Q: The target is the Rho termination factor N-terminal domain-containing protein from Treponema.

Target sequence: MSKKYVVAEGFAFTSGGIILNEGDEITAENFGGNEDVFKAAIADKKIVESSELADEKKEDDKSSGKNPLEKLNKKELEDLAAKLNLETEGKKKEEIFASVKSFIGEYISKSAEASDEQIKEFAVIFGVEVEGKTKAEIVAALNELQK

Starting minibinder: SNRTINLEVILNKSGLKKDTDVNVIITDKDGNATTYPFFVSAKDPIVELEGIDLPPDATRIETRFVKTGDVIITDEN

Predicted starting complex, target first:
């Protein structure tokens, strides 16, 4: 099962008690196993391969892209903040989120003094890919998270 | 802000036995509800709502029988 299909931009599906939005994985199982209906949705461009969704976003549109940290639930965000030694008790999700962004921004401001190894260790905390990347590329990826 | 999208309501797993009229009720995060009536074929139980505003982060979608008001399915983010 090497191919993954996701909901295309401009569409949403309901299935089995959940709402599948743009970028969410969808399969023939969502159609009760009806491959014909699933394939028709692909042919109509309502469902795309996950690599095609990335290709459609090559235009230089204004940033309406979603910050990956915004996809975290509160528990996940608390775990992330704890790794950074940030306080989470008694805080709303948005307050924790703001603290994490601020911490990343502060780290970026001092990143010129960080070794390549230090910046990679920091970036891995946030799931940023570091293999084969320069320090500048890693810093740029971190900067996207704090926006 | 809401995005205008095309919504596909899949009722294949709902056990619908006869063609019927349904209400698709979309409730946003603020509790505002909009009702869309449709006729659904039991043989092809998919309802398409074109060009609707669907908030991506807080949406509840209820499908109910028009005649009885009974809930067929509730879908949530």
């Amino acid at each position: 099962m090497s191919k993954k299909y996701v909901v295309a931009e401009g569409f949403a599906f309901t299935s089995g008690g959940i709402i599948l939005n743009e970028g969410d994985e969808i399969t023939a199982e969502n159609f009760g196993g009806n491959e014909d209906v699933f394939k028709a949705a692909i042919a109509d461009k309502k469902i795309v391969e996950s690599s095609e969704l990335a290709d459609e976003k090559k235009e230089d549109d204004k940033s309406s892209g979603k910050n990956p940290l915004e996809k975290l639930n509160k528990k996940e965000l608390e775990d992330l903040a704890a790794k950074l030694n940030l306080e989470t008790e008694g805080k709303k999700k948005e307050e924790i989120f703001a603290s994490v962004k601020s911490f990343i921004g502060e780290y970026i401001s001092k990143s010129a003094e960080a070794s390549d190894e230090q910046i990679k260790e920091f970036a891995v905390i946030f799931g940023v890919e570091v293999e084969g990347k320069t320090k500048a590329e890693i810093v740029a990826a971190l900067n996207e998270l704090q926006k | 802000s809401n995005r205008t999208i095309n919504l596909e309501v899949i009722l294949n797993k709902s056990g619908l036995k006869k063609d019927t009229d349904v209400n698709v009720i979309i409730t946003d995060k603020d509790g505002n509800a909009t009702t869309y009536p449709f006729f659904v074929s039991a043989k092809d139980p998919i309802v398409e709502l074109e060009g609707i505003d669907l908030p991506p982060d807080a949406t509840r979608i209820e499908t109910r029988f028009v005649k009885t008001g009974d809930v067929i399915i509730t879908d949530e983010n």

A: All structures and outcomes here are computed rather than measured, with each effect drawn from comparing predicted interfaces.

Q: Does I5R/E48L make the binder's association with the target less stable?

A: No, it is predicted to become far more stable, and this variant becomes the incumbent. Binder position 5 trades contact with target Ala12 for a hydrogen bond to Asn21. Position 48 exchanges a salt bridge with target Lys46 for packing against Phe13, a natural partner for leucine. The pose also shifts, and neither mutation can take sole credit.

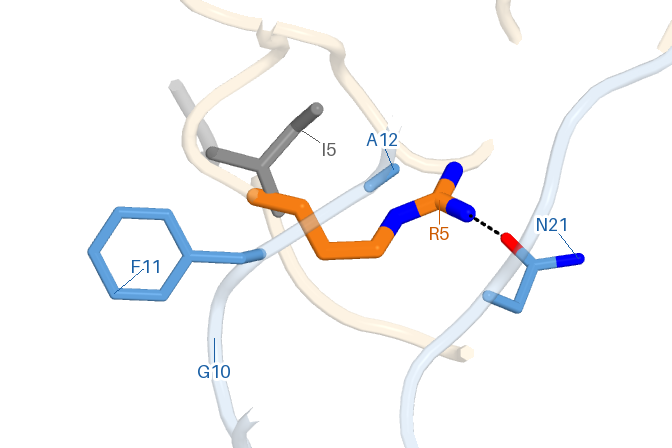
I5R is shown near target Gly10, Ala12 and Asn21, with the old side chain gray, the new one orange and target residues blue. Each close-up shows one of several predicted models, with close polar atoms joined by dashes; the text follows the consensus of the predictions, so the two can differ.

Q: Does L48Y/L54K improve binding?

A: No, it is a large predicted regression. The incumbent's Leu48 rests on target Phe13, while its Leu54 grazes Ala12. The variant cannot be placed reliably, so no new contacts explain the loss.

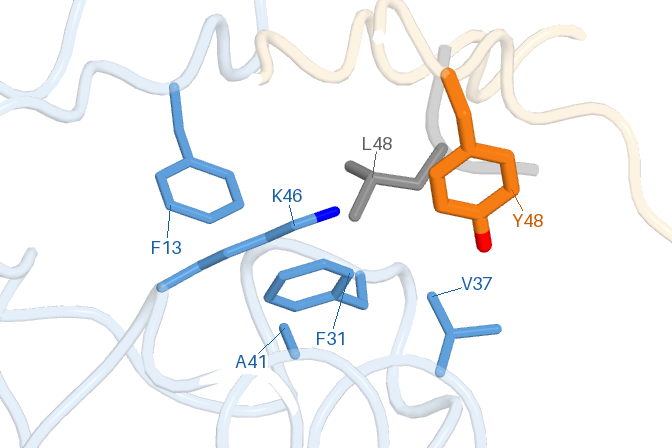
L48Y is overlaid on the incumbent's pose near target Phe13, Phe31 and Val37.

Q: Does E8V disrupt the association?

A: No, modelled association is essentially unaffected, and the incumbent stays. Binder Val8 loses the salt bridge to target Lys46 but keeps Phe13 contact and backbone hydrogen bonds to Ala12 and Thr14. Binder Leu48 moves from target Phe13 to Phe31 and Val37. The salt bridge appears dispensable.

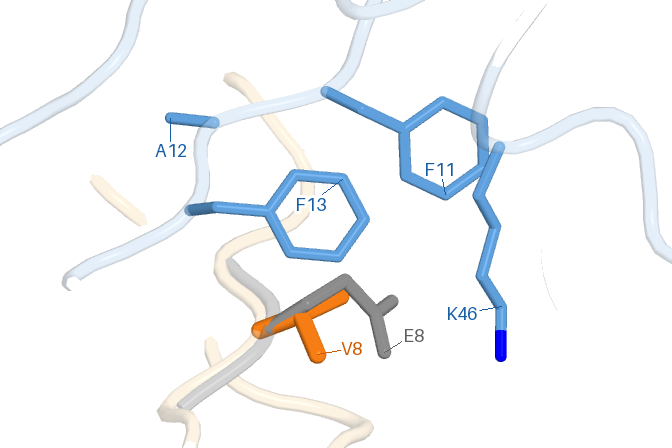
E8V is shown with target Phe13 and Lys46.

Q: Does L7I/E8N reduce the binder's hold?

A: Yes, the predicted hold is reduced. In the binder's first strand, Ile7 adds contact with target Phe13, while Asn8 replaces the salt bridge to target Lys46 with a hydrogen bond. The contacts do not reveal which mutation is responsible.

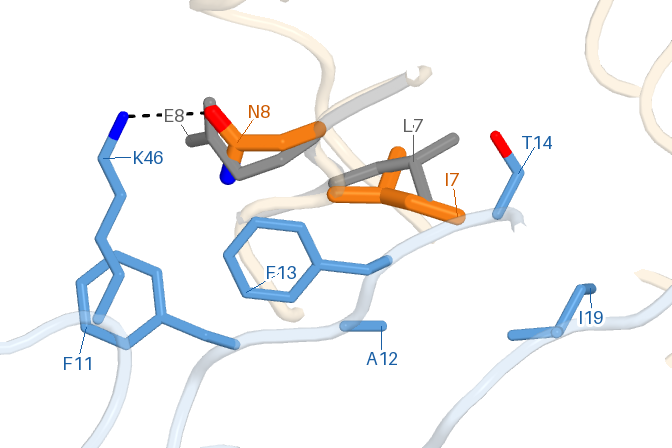
L7I/E8N is shown with target Phe13, Thr14 and Lys46.

Q: Could E76P cost the binder some grip?

A: No, the computed grip tightens, and E76P is carried forward. Both residues only skim the target around Ile19, but binder Ile72 now meets target Gly16, and binder Thr74 gains a hydrogen bond to target Thr14, although some other contacts disappear. Proline restricts the backbone, so it may help this loop position the preceding strand.

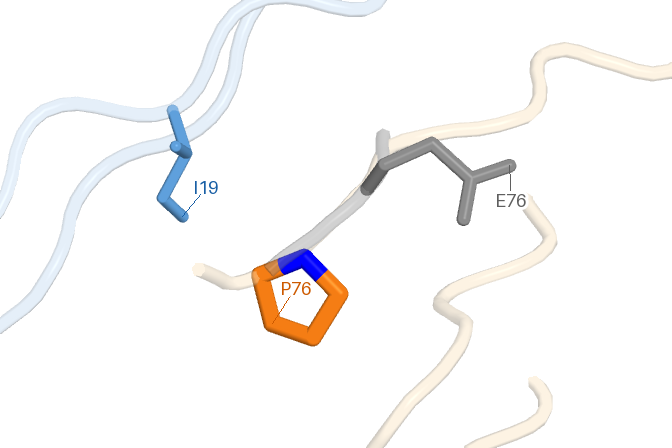
E76P is shown beside target Ile19.

Q: Is R3H an improvement or a regression over the incumbent?

A: Neither; predicted binding is on par, so Arg3 stays. This binder loop position swaps a salt bridge with target Glu9 for a hydrogen bond to Glu22, possibly an even trade.

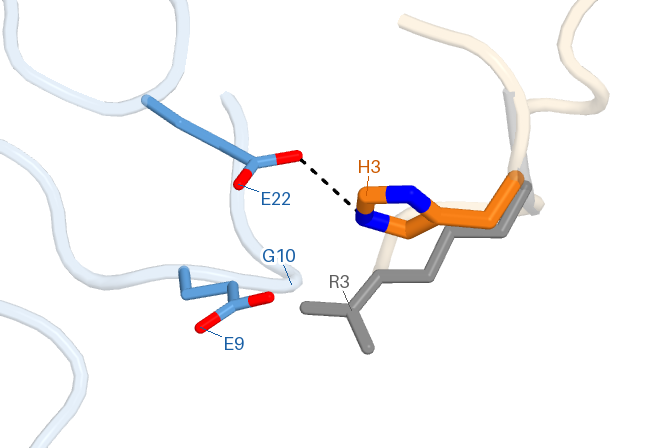
R3H is shown with target Glu9 and Glu22.

Q: Does N77D make the association less stable?

A: No, modelled stability is about the same, and the mutation is set aside. The binder's last residue only brushes target Ile19 in either form, which probably leaves the added charge little to act on.

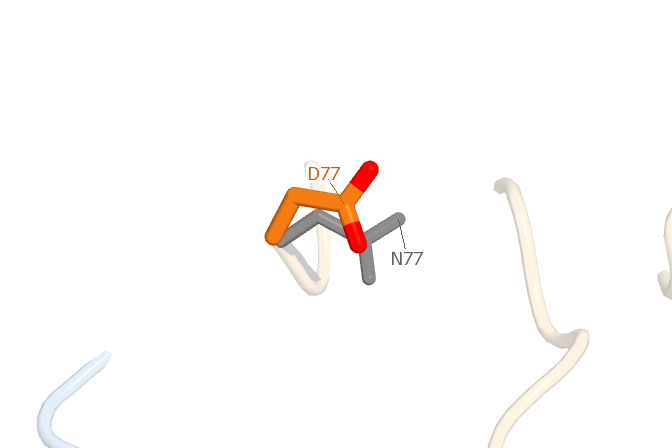
N77D is shown with no target residue close enough to draw.

Q: Does N6M/L48M represent an improvement?

A: No, predicted binding is neither better nor worse, and the incumbent stands. Binder Met6 preserves the backbone hydrogen bonds to target Gly10 and Ala12. Binder Met48 lies against target Phe13 as leucine does, consistent with one hydrophobic side chain replacing another of similar size.

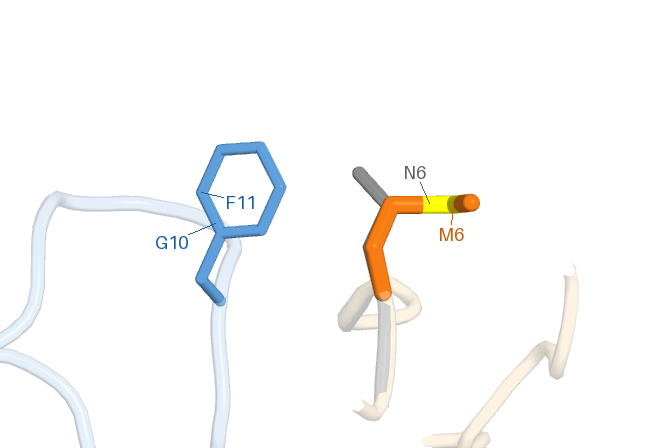
N6M is shown with target Gly10 and Phe11.

Q: Does N6S disrupt the association?

A: No, computed association is much the same, so Asn6 stays. Serine makes the same backbone bonds and still touches target Phe11, suggesting that asparagine's side-chain amide is not essential.

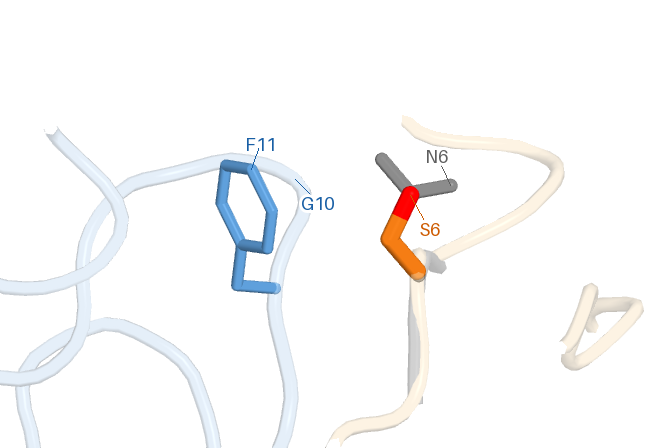
N6S is shown beside target Gly10 and Phe11.

Q: Does T74S reduce the hold?

A: No, the predicted hold is about equal, and Thr74 remains. Serine keeps this binder strand's hydrogen bond to target Thr14 and its Gly17 contact, but no longer reaches Ile18 or Ile19. Threonine's extra methyl group seems to add little.

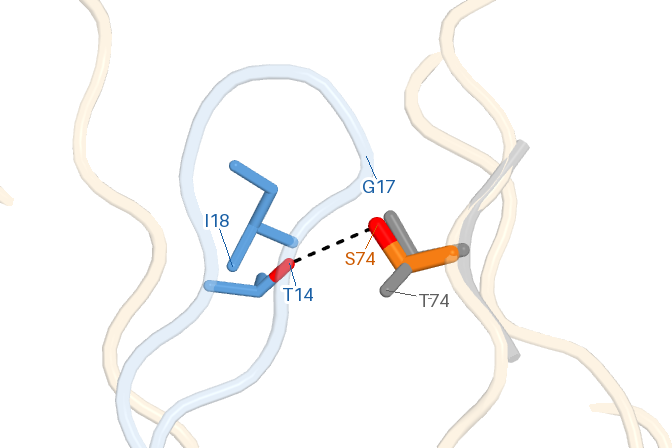
T74S is shown with target Thr14, Gly17 and Ile18.

Q: Could L48A/T59Y cost some grip?

A: Yes, the predicted grip loosens greatly, leaving no dependable pose. Alanine removes most of the binder side chain that meets target Phe13, while tyrosine adds bulk at a strand position with no consistent target contact. Lost packing is a plausible cause, but this step does not isolate it.

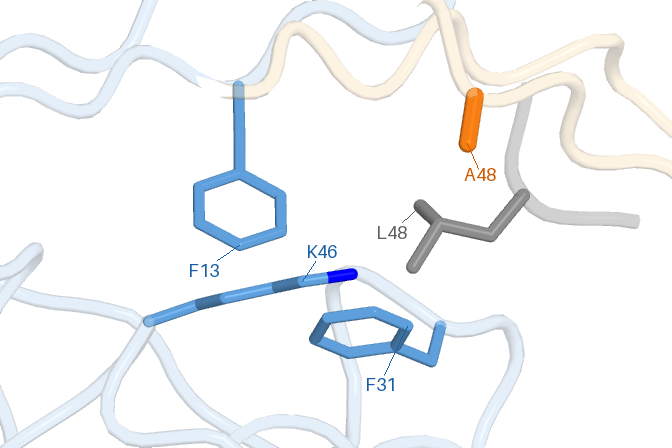
L48A is overlaid on the incumbent's pose near target Phe13 and Phe31.

Q: Is N2D/R5M an improvement or a regression?

A: Neither; it is predicted to bind on par and is not kept. Binder position 2 makes no lasting contact either way. Binder Met5 loses the hydrogen bond to target Asn21 but settles against Phe11 and Glu22, which may compensate.

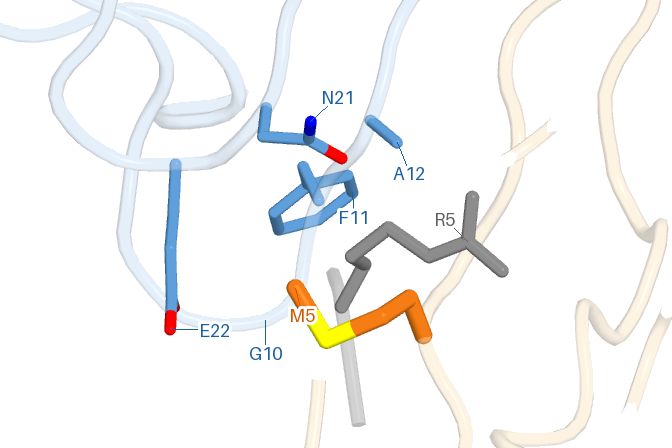
R5M is shown with target Phe11, Asn21 and Glu22.

Q: With Pro76 now in the incumbent, does E8V make the association less stable?

A: No, predicted association becomes more stable, and E8V is carried forward. Valine again gives up target Lys46 while keeping Phe13 and the backbone bonds, and binder Leu48 again moves to target Phe31 and Val37. A small hydrophobic residue plausibly suits Phe13, but these contacts do not explain why the benefit appears only alongside Pro76.

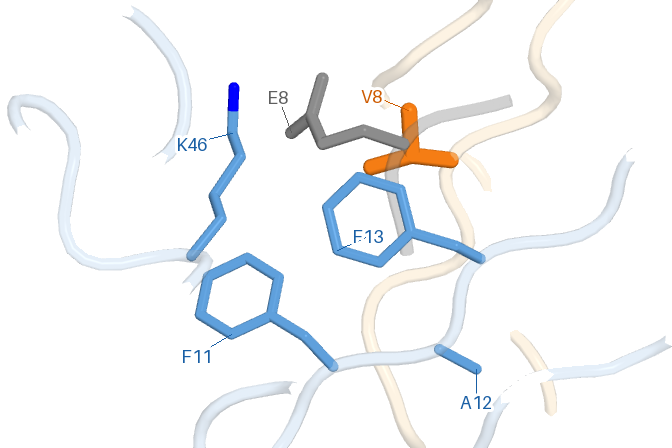
E8V is shown among target Phe11, Ala12, Phe13 and Lys46.

Q: Does N6V improve binding?

A: No, it is a large modelled regression. Binder position 6 loses its backbone bonds to target Gly10 and Ala12 and instead leans on Ala12 and Thr14. The pose shifts, with binder Arg5 taking over the Gly10 bond and binder Arg3 losing its salt bridges. Since methionine and serine are tolerated in earlier steps, valine's branching close to the backbone may be what upsets the strand alignment.

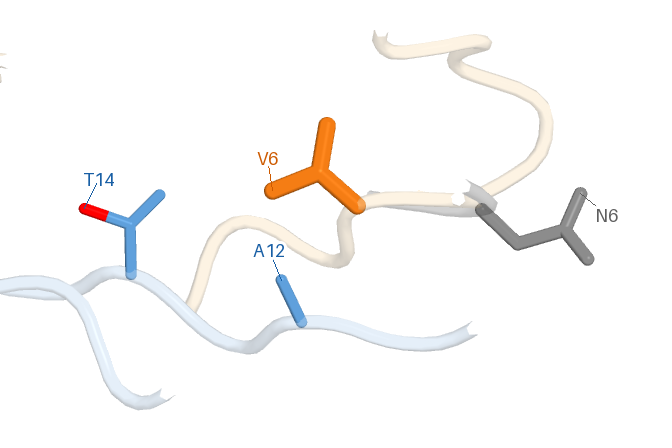
N6V is shown with target Ala12 and Thr14.

Q: Does I10W disrupt the association?

A: Yes, predicted association weakens. Binder Ile10 fits against target Phe13, Ser15 and Phe31. Tryptophan keeps the backbone bond to target Thr14 but exchanges Phe13 for Gly32, and binder Ile46 loses target Phe31. The large ring may crowd this hydrophobic patch.

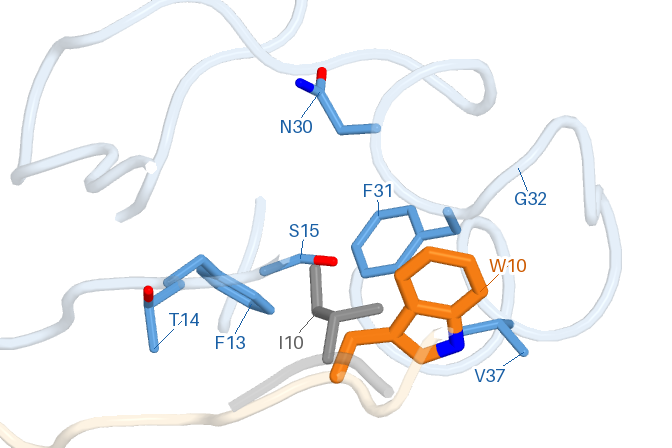
I10W is shown with target Phe13, Ser15, Phe31 and Gly32.

Q: Does T74V/P76L reduce the hold?

A: No, the computed hold is much the same, and the incumbent stays. Binder Val74 loses the hydrogen bond to target Thr14 but still touches Gly17 and Ile19. Binder Leu76 trades a backbone hydrogen bond to target Asn21 for contact with Ile19. Hydrophobic packing may offset the lost bonds.

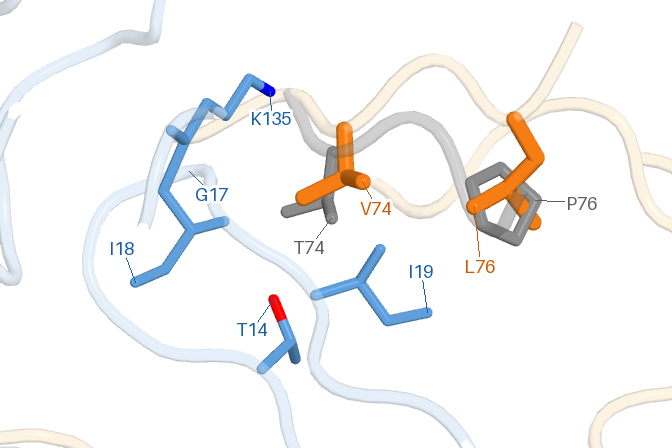
T74V/P76L is shown with target Thr14, Gly17, Ile18 and Ile19.

Q: Could V8H/T74N cost some grip?

A: Yes, the modelled grip loosens. Binder His8 adds contact with target Phe11 and a hydrogen bond to Lys46. Binder Asn74 bonds to the target backbone from Gly16 to Ile18, giving up its packing on Gly17, Ile18 and Ile19. Binder Leu7 and Val9 both lose target Thr14. The new bonds apparently fail to repay the lost packing, though neither mutation can be blamed alone.

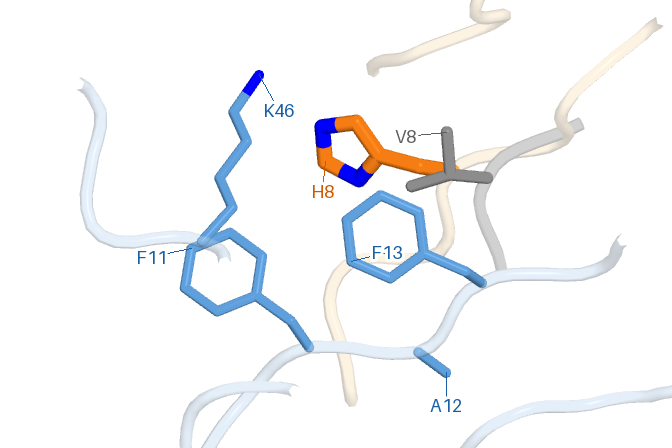
V8H is shown with target Phe11, Phe13 and Lys46.

Q: Is N12L an improvement or a regression?

A: Neither; predicted binding is on par, so Asn12 stays. This binder strand position goes from grazing target Gly32 to resting on Phe31 and Gly32, yet the added contact brings no clear benefit.

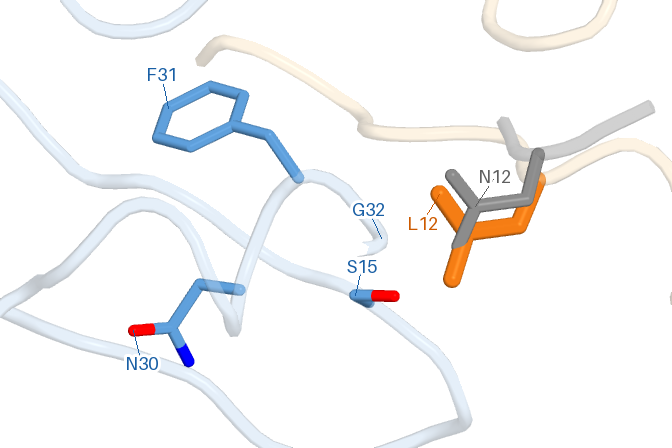
N12L is shown with target Phe31 and Gly32.

Q: Which design ranks best overall?

A: The one carrying I5R/E8V/E48L/E76P, which is predicted to bind far better than the start.

Its sequence: SNRTRNLVVILNKSGLKKDTDVNVIITDKDGNATTYPFFVSAKDPIVLLEGIDLPPDATRIETRFVKTGDVIITDPN

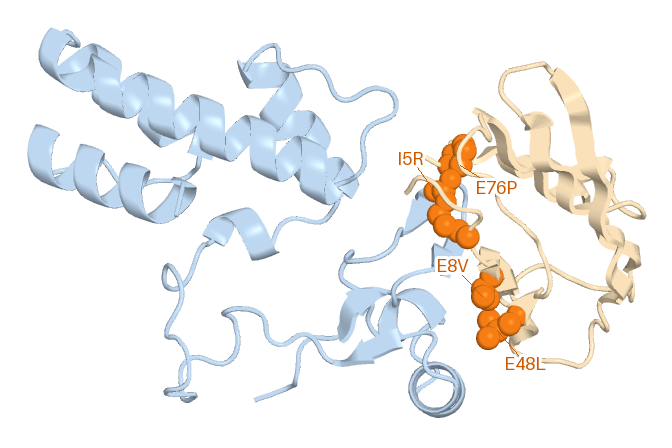
The whole final complex is shown with the target pale blue, the binder pale orange and side chains that differ from the start as orange spheres.

Q: What does this target want from a binder?

A: The predictions favor a strand that pairs, through binder positions 6, 8 and 10, with the backbone of target Gly10, Ala12 and Thr14. Beside it, they favor moderately sized hydrophobic side chains, with binder Val8, Ile10, Ile46 and Leu48 covering target Phe13, Phe31 and Val37. Methionine also appears acceptable at 48.

A second binder segment, Ile72 to Pro76, follows the target from Thr14 to Asn21. Proline is preferred to glutamate at 76, while 74 accepts threonine, serine or, alongside Leu76, valine. Binder positions 2, 3, 5, 12 and 77 show some latitude, and salt bridges from 8 or 48 to target Lys46 seem unnecessary.

The predictions argue against valine at binder position 6 and tryptophan at 10. They also caution against alanine or tyrosine at 48 and asparagine or histidine at 8, although that evidence comes only from paired mutations.